How can a binder cover a helical surface where greasy and aromatic side chains lie among charges of both signs? Burying the first kind is favorable, but a charge stripped of water needs a partner in return. That is the problem posed by the transcription modulator YdgT from Pseudocitrobacter, here paired with a nanobody. All structures and binding outcomes below are computed, not measured.

The target sequence: MTVLDYLLKFRKVSSLDNLEKLYDHLNYSLSDTHELINMYRAADHRRAELVSGGRLFDIGHVPKSVWHYVQ

The starting nanobody: QVQLVESGGGLVQAGGSLRLSCAASGSTISSRRVGWYRQAPGKQRDFLAVIEVDGKTKYADSVKGRFTISRDNAKNTAYLQMNSLKVEDTAVYYCAAFFPNPTYTVYWGQGTQVTVSS

Numbering is sequential along each chain, with no antibody scheme. Every substitution is made in the incumbent, the best binder so far.

Is the mutant with K58→F and Y104→E better, worse or tied? Binder K58 hydrogen-bonds to the target backbone at N27 and L30, while Y104, in CDR3, lies against target R41, H45, I59 and W67.

A predicted tie, so the starting design stays. F58 rests against target D24, N27 and Y28, while E104 only grazes target R41. New packing may offset what is lost.

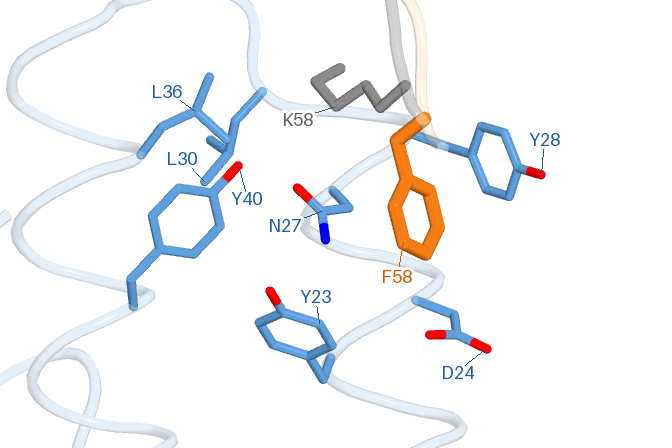
K58→F near target D24, N27 and Y28, with the old side chain gray, the new one orange and target residues blue. These views use one predicted model apiece and draw its polar contacts as dashes; the text goes by what most predictions agree on, which may be fewer bonds.

Does Y104→H alone improve binding? Besides packing, the tyrosine hydrogen-bonds to target H45 and, through its backbone, to target R41.

Yes, predicted binding improves, and this mutant becomes the incumbent. H104 keeps both bonds, and binder R33, Y37 and F47 gain packing. The smaller ring may let the rest of the interface settle closer.

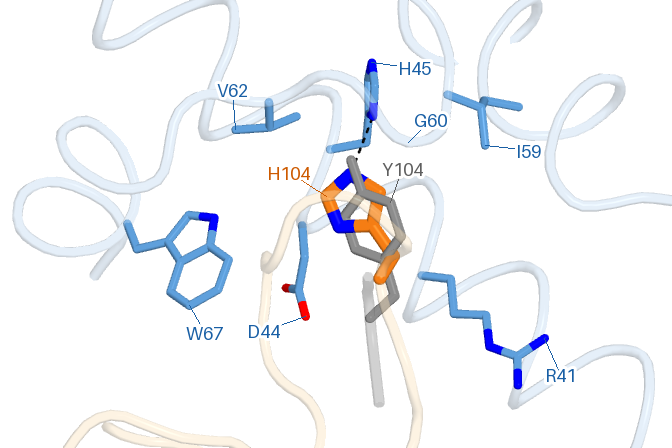
Y104→H beside target R41, H45 and W67.

Is H104→W with V106→I an upgrade? Binder H104 sits against target H45, and V106 against target R41.

Yes, a predicted upgrade, and both are carried forward. W104 spans target I37, Y40, R41 and D44, hydrogen-bonding to the aspartate, while I106 meets target I37. Indole's broad face and NH donor plausibly suit this mixed patch, though either substitution could contribute.

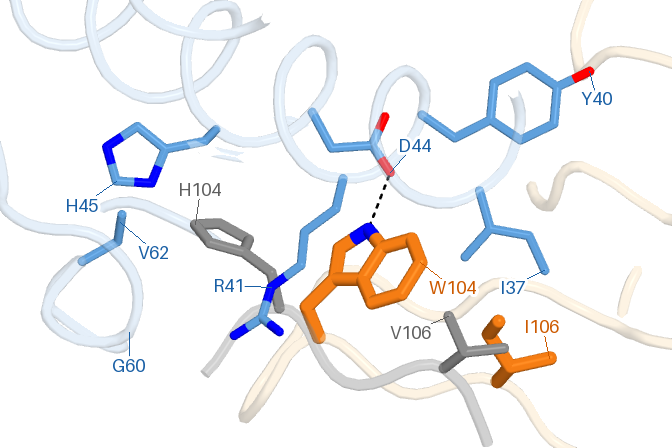
H104→W and V106→I among target I37, Y40, R41 and D44.

True or false: E52→L with P100→F boosts affinity? Binder E52, in CDR2, hydrogen-bonds to target Y23 and N27, and P100 touches target D44 and W67.

False; predicted affinity falls sharply. No reliable pose emerges, so contacts cannot explain why, but leucine cannot make glutamate's hydrogen bonds and phenylalanine may crowd the loop.

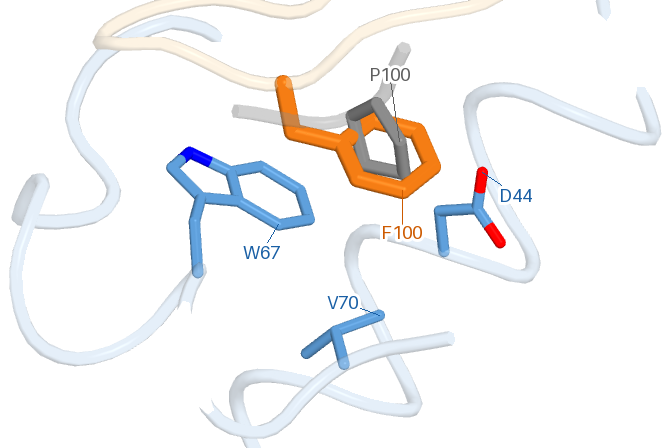
P100→F near target D44, W67 and V70.

How do R33→E and F98→Y change engagement? Binder R33, in CDR1, forms a salt bridge with target D44 and a hydrogen bond to target Y23; F98 covers target I37 and Y40.

They greatly weaken modelled engagement, leaving the binder's placement uncertain. Repulsion between E33 and target D44 is a likely cause, though the added hydroxyl may also matter.

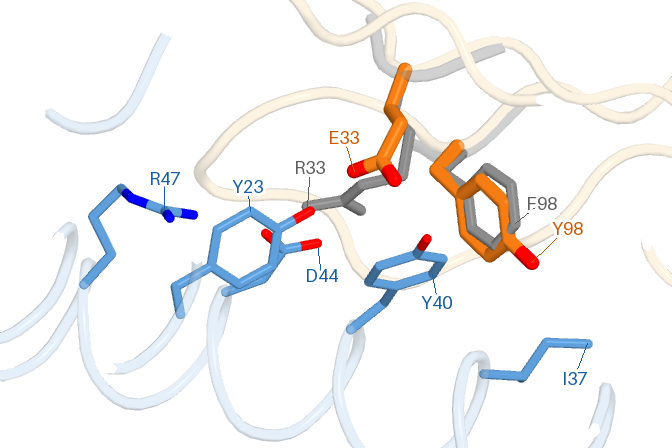
R33→E and F98→Y laid onto the earlier pose, near target Y23, Y40 and D44.

Does the mutant with E52→D and W104→Y bind more tightly or more loosely? Binder E52 reaches target Y23 and N27, and W104 bonds to target D44.

More loosely, by prediction. The shorter D52 keeps target Y23 but loses N27, and Y104 trades target I37, Y40 and D44 for H45 and W67. Either loss could be responsible.

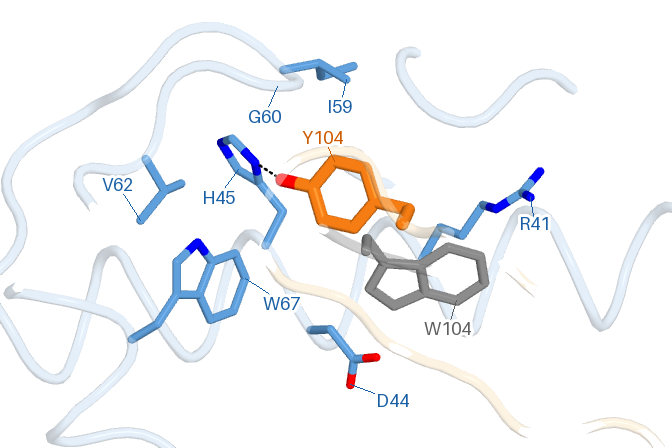
W104→Y beside target R41, D44, H45 and W67.

Better, worse or tied: R33→F with N101→E? Binder R33 engages target Y23, Y40 and D44, and N101 leans on target W67.

Worse, as computed. F33 retains only target Y40, and E101 just brushes target K64. Binder R32 takes over the salt bridge to target D44, apparently without making up for the other lost contacts.

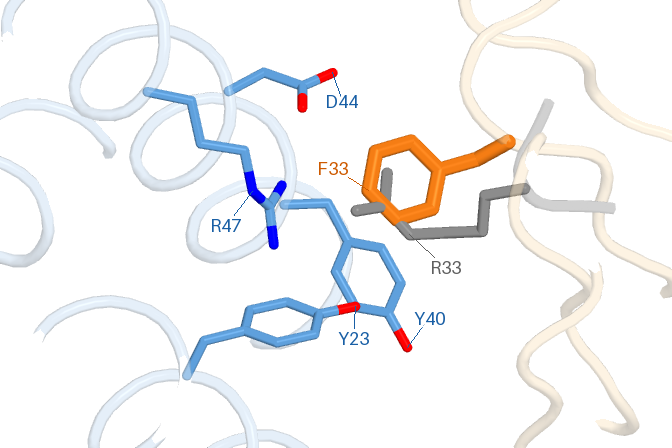
R33→F near target Y23, Y40, D44 and R47.

Is binding improved by K56→N, K58→M and W104→Y? Binder K56 pairs with target D24, K58 bonds to the target backbone, and W104 covers the patch around target Y40.

No, predicted binding declines steeply. The lysines' salt bridge and hydrogen bonds vanish, although M58 touches target N27 and Y28. Y104 bonds to target D44 but misses I37 and Y40. The losses probably add up.

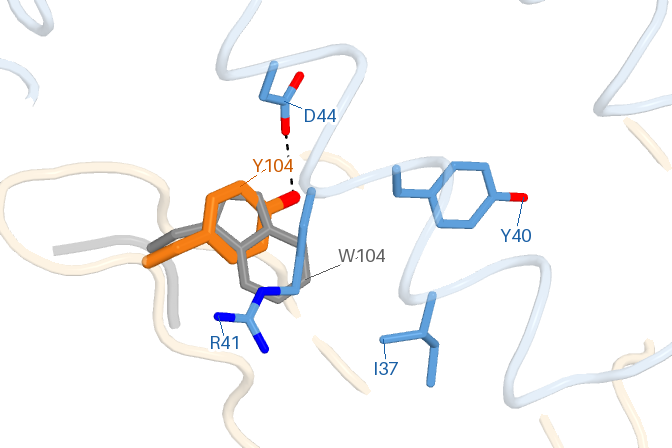
W104→Y among target I37, Y40, R41 and D44.

Would R33→P, E52→Y and I106→T be an upgrade? Binder R33 and E52 both hydrogen-bond to target Y23, and I106 contacts target I37.

No, a large predicted downgrade, with no dependable pose to inspect. Removing a salt bridge, enlarging a polar contact and making a greasy one polar could each hurt.

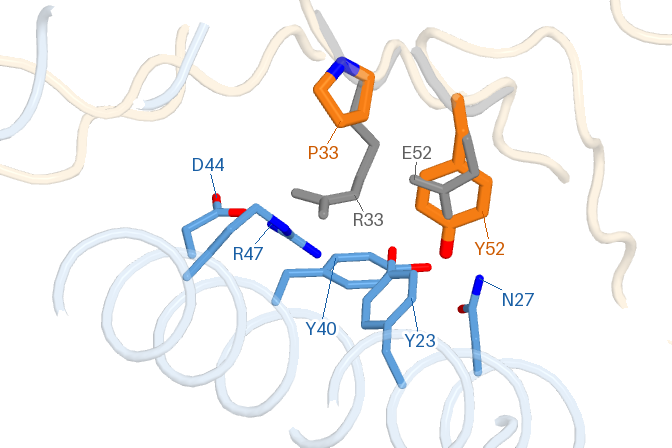
E52→Y and R33→P laid onto the earlier pose, near target Y23, N27 and D44.

True or false: D54→N raises affinity? This CDR2 aspartate has no consistent contact with the target.

False; predicted affinity stays level, and the incumbent stands. N54 finds no partner either, so the charge here seems to matter little.

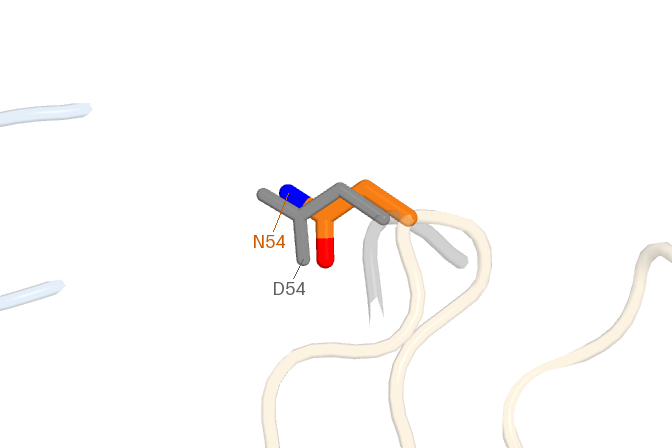
D54→N, with no target residue close enough to draw.

What do W104→Q and I106→V do to engagement? Both old side chains touch target I37, and the tryptophan also covers target Y40, R41 and D44.

They are predicted to weaken it greatly. Q104 touches target W67 and bonds through its backbone to target R41, where V106 also rests. Binder K56 loses its salt bridge. The smaller side chains probably cover this helix too sparsely.

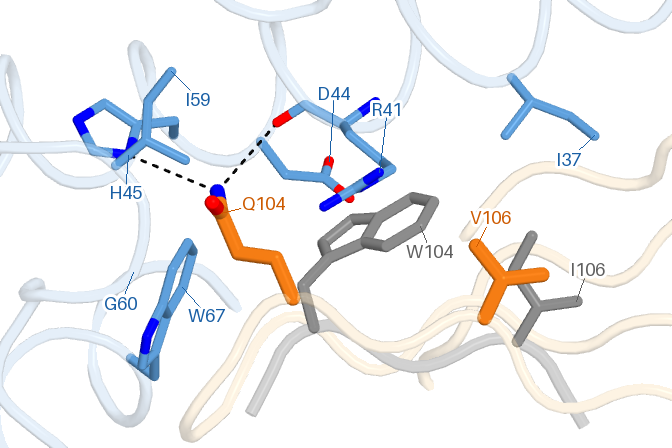
W104→Q and I106→V near target I37, R41, D44 and W67.

Is the mutant with R33→I, K58→M and W104→Q better, worse or tied? Binder R33 and W104 both engage target D44, and K58 bonds to the backbone of target N27 and L30.

Far worse in the prediction, which yields no trustworthy pose. Losing two charged donors and a large ring is a plausible cause, but the blame cannot be divided.

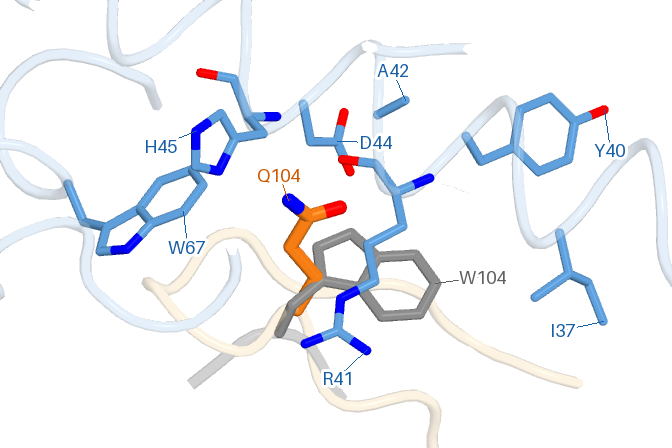
W104→Q laid onto the earlier pose, among target I37, Y40, R41 and D44.

Do S31→N, D54→N and P100→Q improve binding? Binder S31 and D54 lack stable target contacts, while P100 rests against target D44 and W67.

Yes, predicted binding improves, and all three enter the incumbent. Q100 keeps proline's packing and adds a hydrogen bond to target D44 and a backbone one to target W67. N31 only skims target Q71 and N54 remains free, so Q100 is the likeliest contributor, though it is not tested alone.

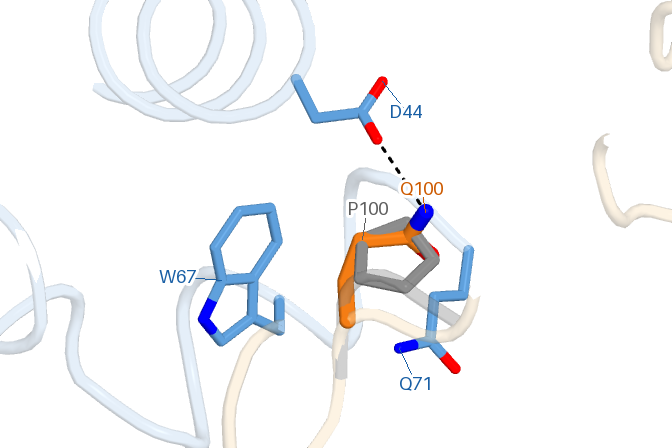
P100→Q beside target D44, W67 and Q71.

Is E52→W with K56→I an upgrade? Binder E52 bonds to target Y23 and N27, and K56 pairs with target D24.

No, a predicted downgrade. The pose shifts: W52 lands on target R47 and Q71, I56 has no lasting partner, and binder R33 loses its bond to target Y23. The polar pair may help hold the binder in register.

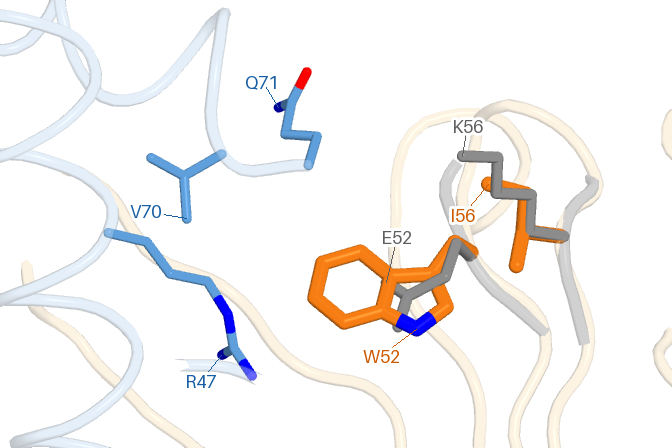
E52→W and K56→I near target R47, V70 and Q71, with the old binder laid onto the new pose.

True or false: N31→S, Q100→P and W104→Y boost affinity? Binder N31 grazes target Q71, while Q100 and W104 both hydrogen-bond to target D44.

False; computed affinity drops a long way. P100 still touches target D44 and W67, and Y104 settles against target R41, H45 and W67. Neither hydrogen-bonds to the aspartate, which may explain much of the fall.

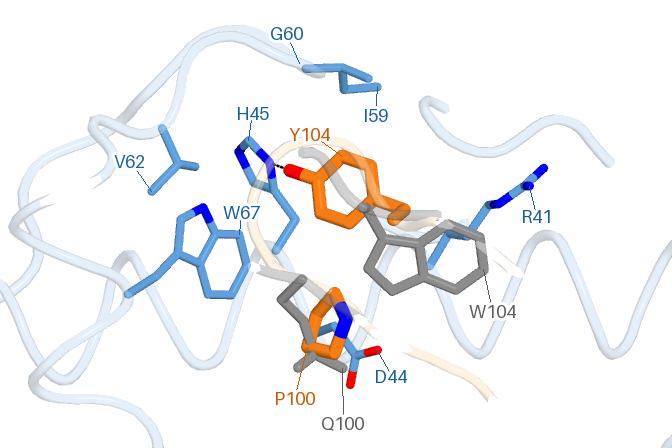
W104→Y and Q100→P near target R41, D44, H45 and W67.

How would K56→R and F98→S change engagement? Binder K56 forms a salt bridge with target D24, and F98 lies against target Y40.

They weaken predicted engagement. R56 preserves the bridge, but S98 leaves target Y40 and scarcely reaches target D44. The missing aromatic ring is the more probable cause.

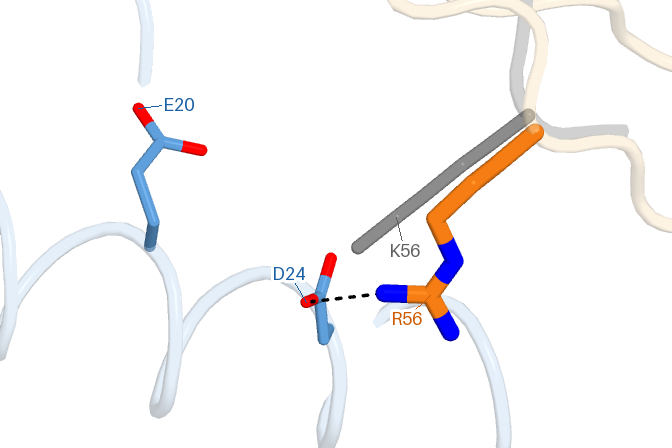
K56→R near target E20 and D24.

Which design comes out best? It carries S31→N, D54→N, P100→Q, Y104→W and V106→I, and is predicted to bind far better than the starting nanobody.

Its sequence: QVQLVESGGGLVQAGGSLRLSCAASGSTISNRRVGWYRQAPGKQRDFLAVIEVNGKTKYADSVKGRFTISRDNAKNTAYLQMNSLKVEDTAVYYCAAFFQNPTWTIYWGQGTQVTVSS

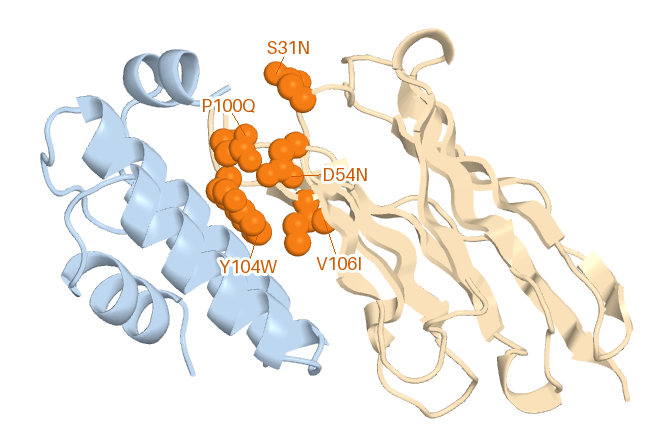
The final complex, with the target pale blue, the binder pale orange and the substituted side chains as orange spheres.

What does this target want from a binder? The predictions favor surrounding target D44 with hydrogen-bond donors, here binder R33, Q100 and W104, and covering target I37 and Y40 with large hydrophobic side chains, here binder F98, W104, I106 and W108. In CDR2 they favor a glutamate at 52, long enough to reach target Y23 and N27, and a positive charge at 56 facing target D24. Binder position 54 accepts aspartate or asparagine. The predictions disfavor mutants that replace binder R33 or E52, shrink F98, or trade W104 for tyrosine or glutamine, although each of these warnings rests on substitutions made in combination.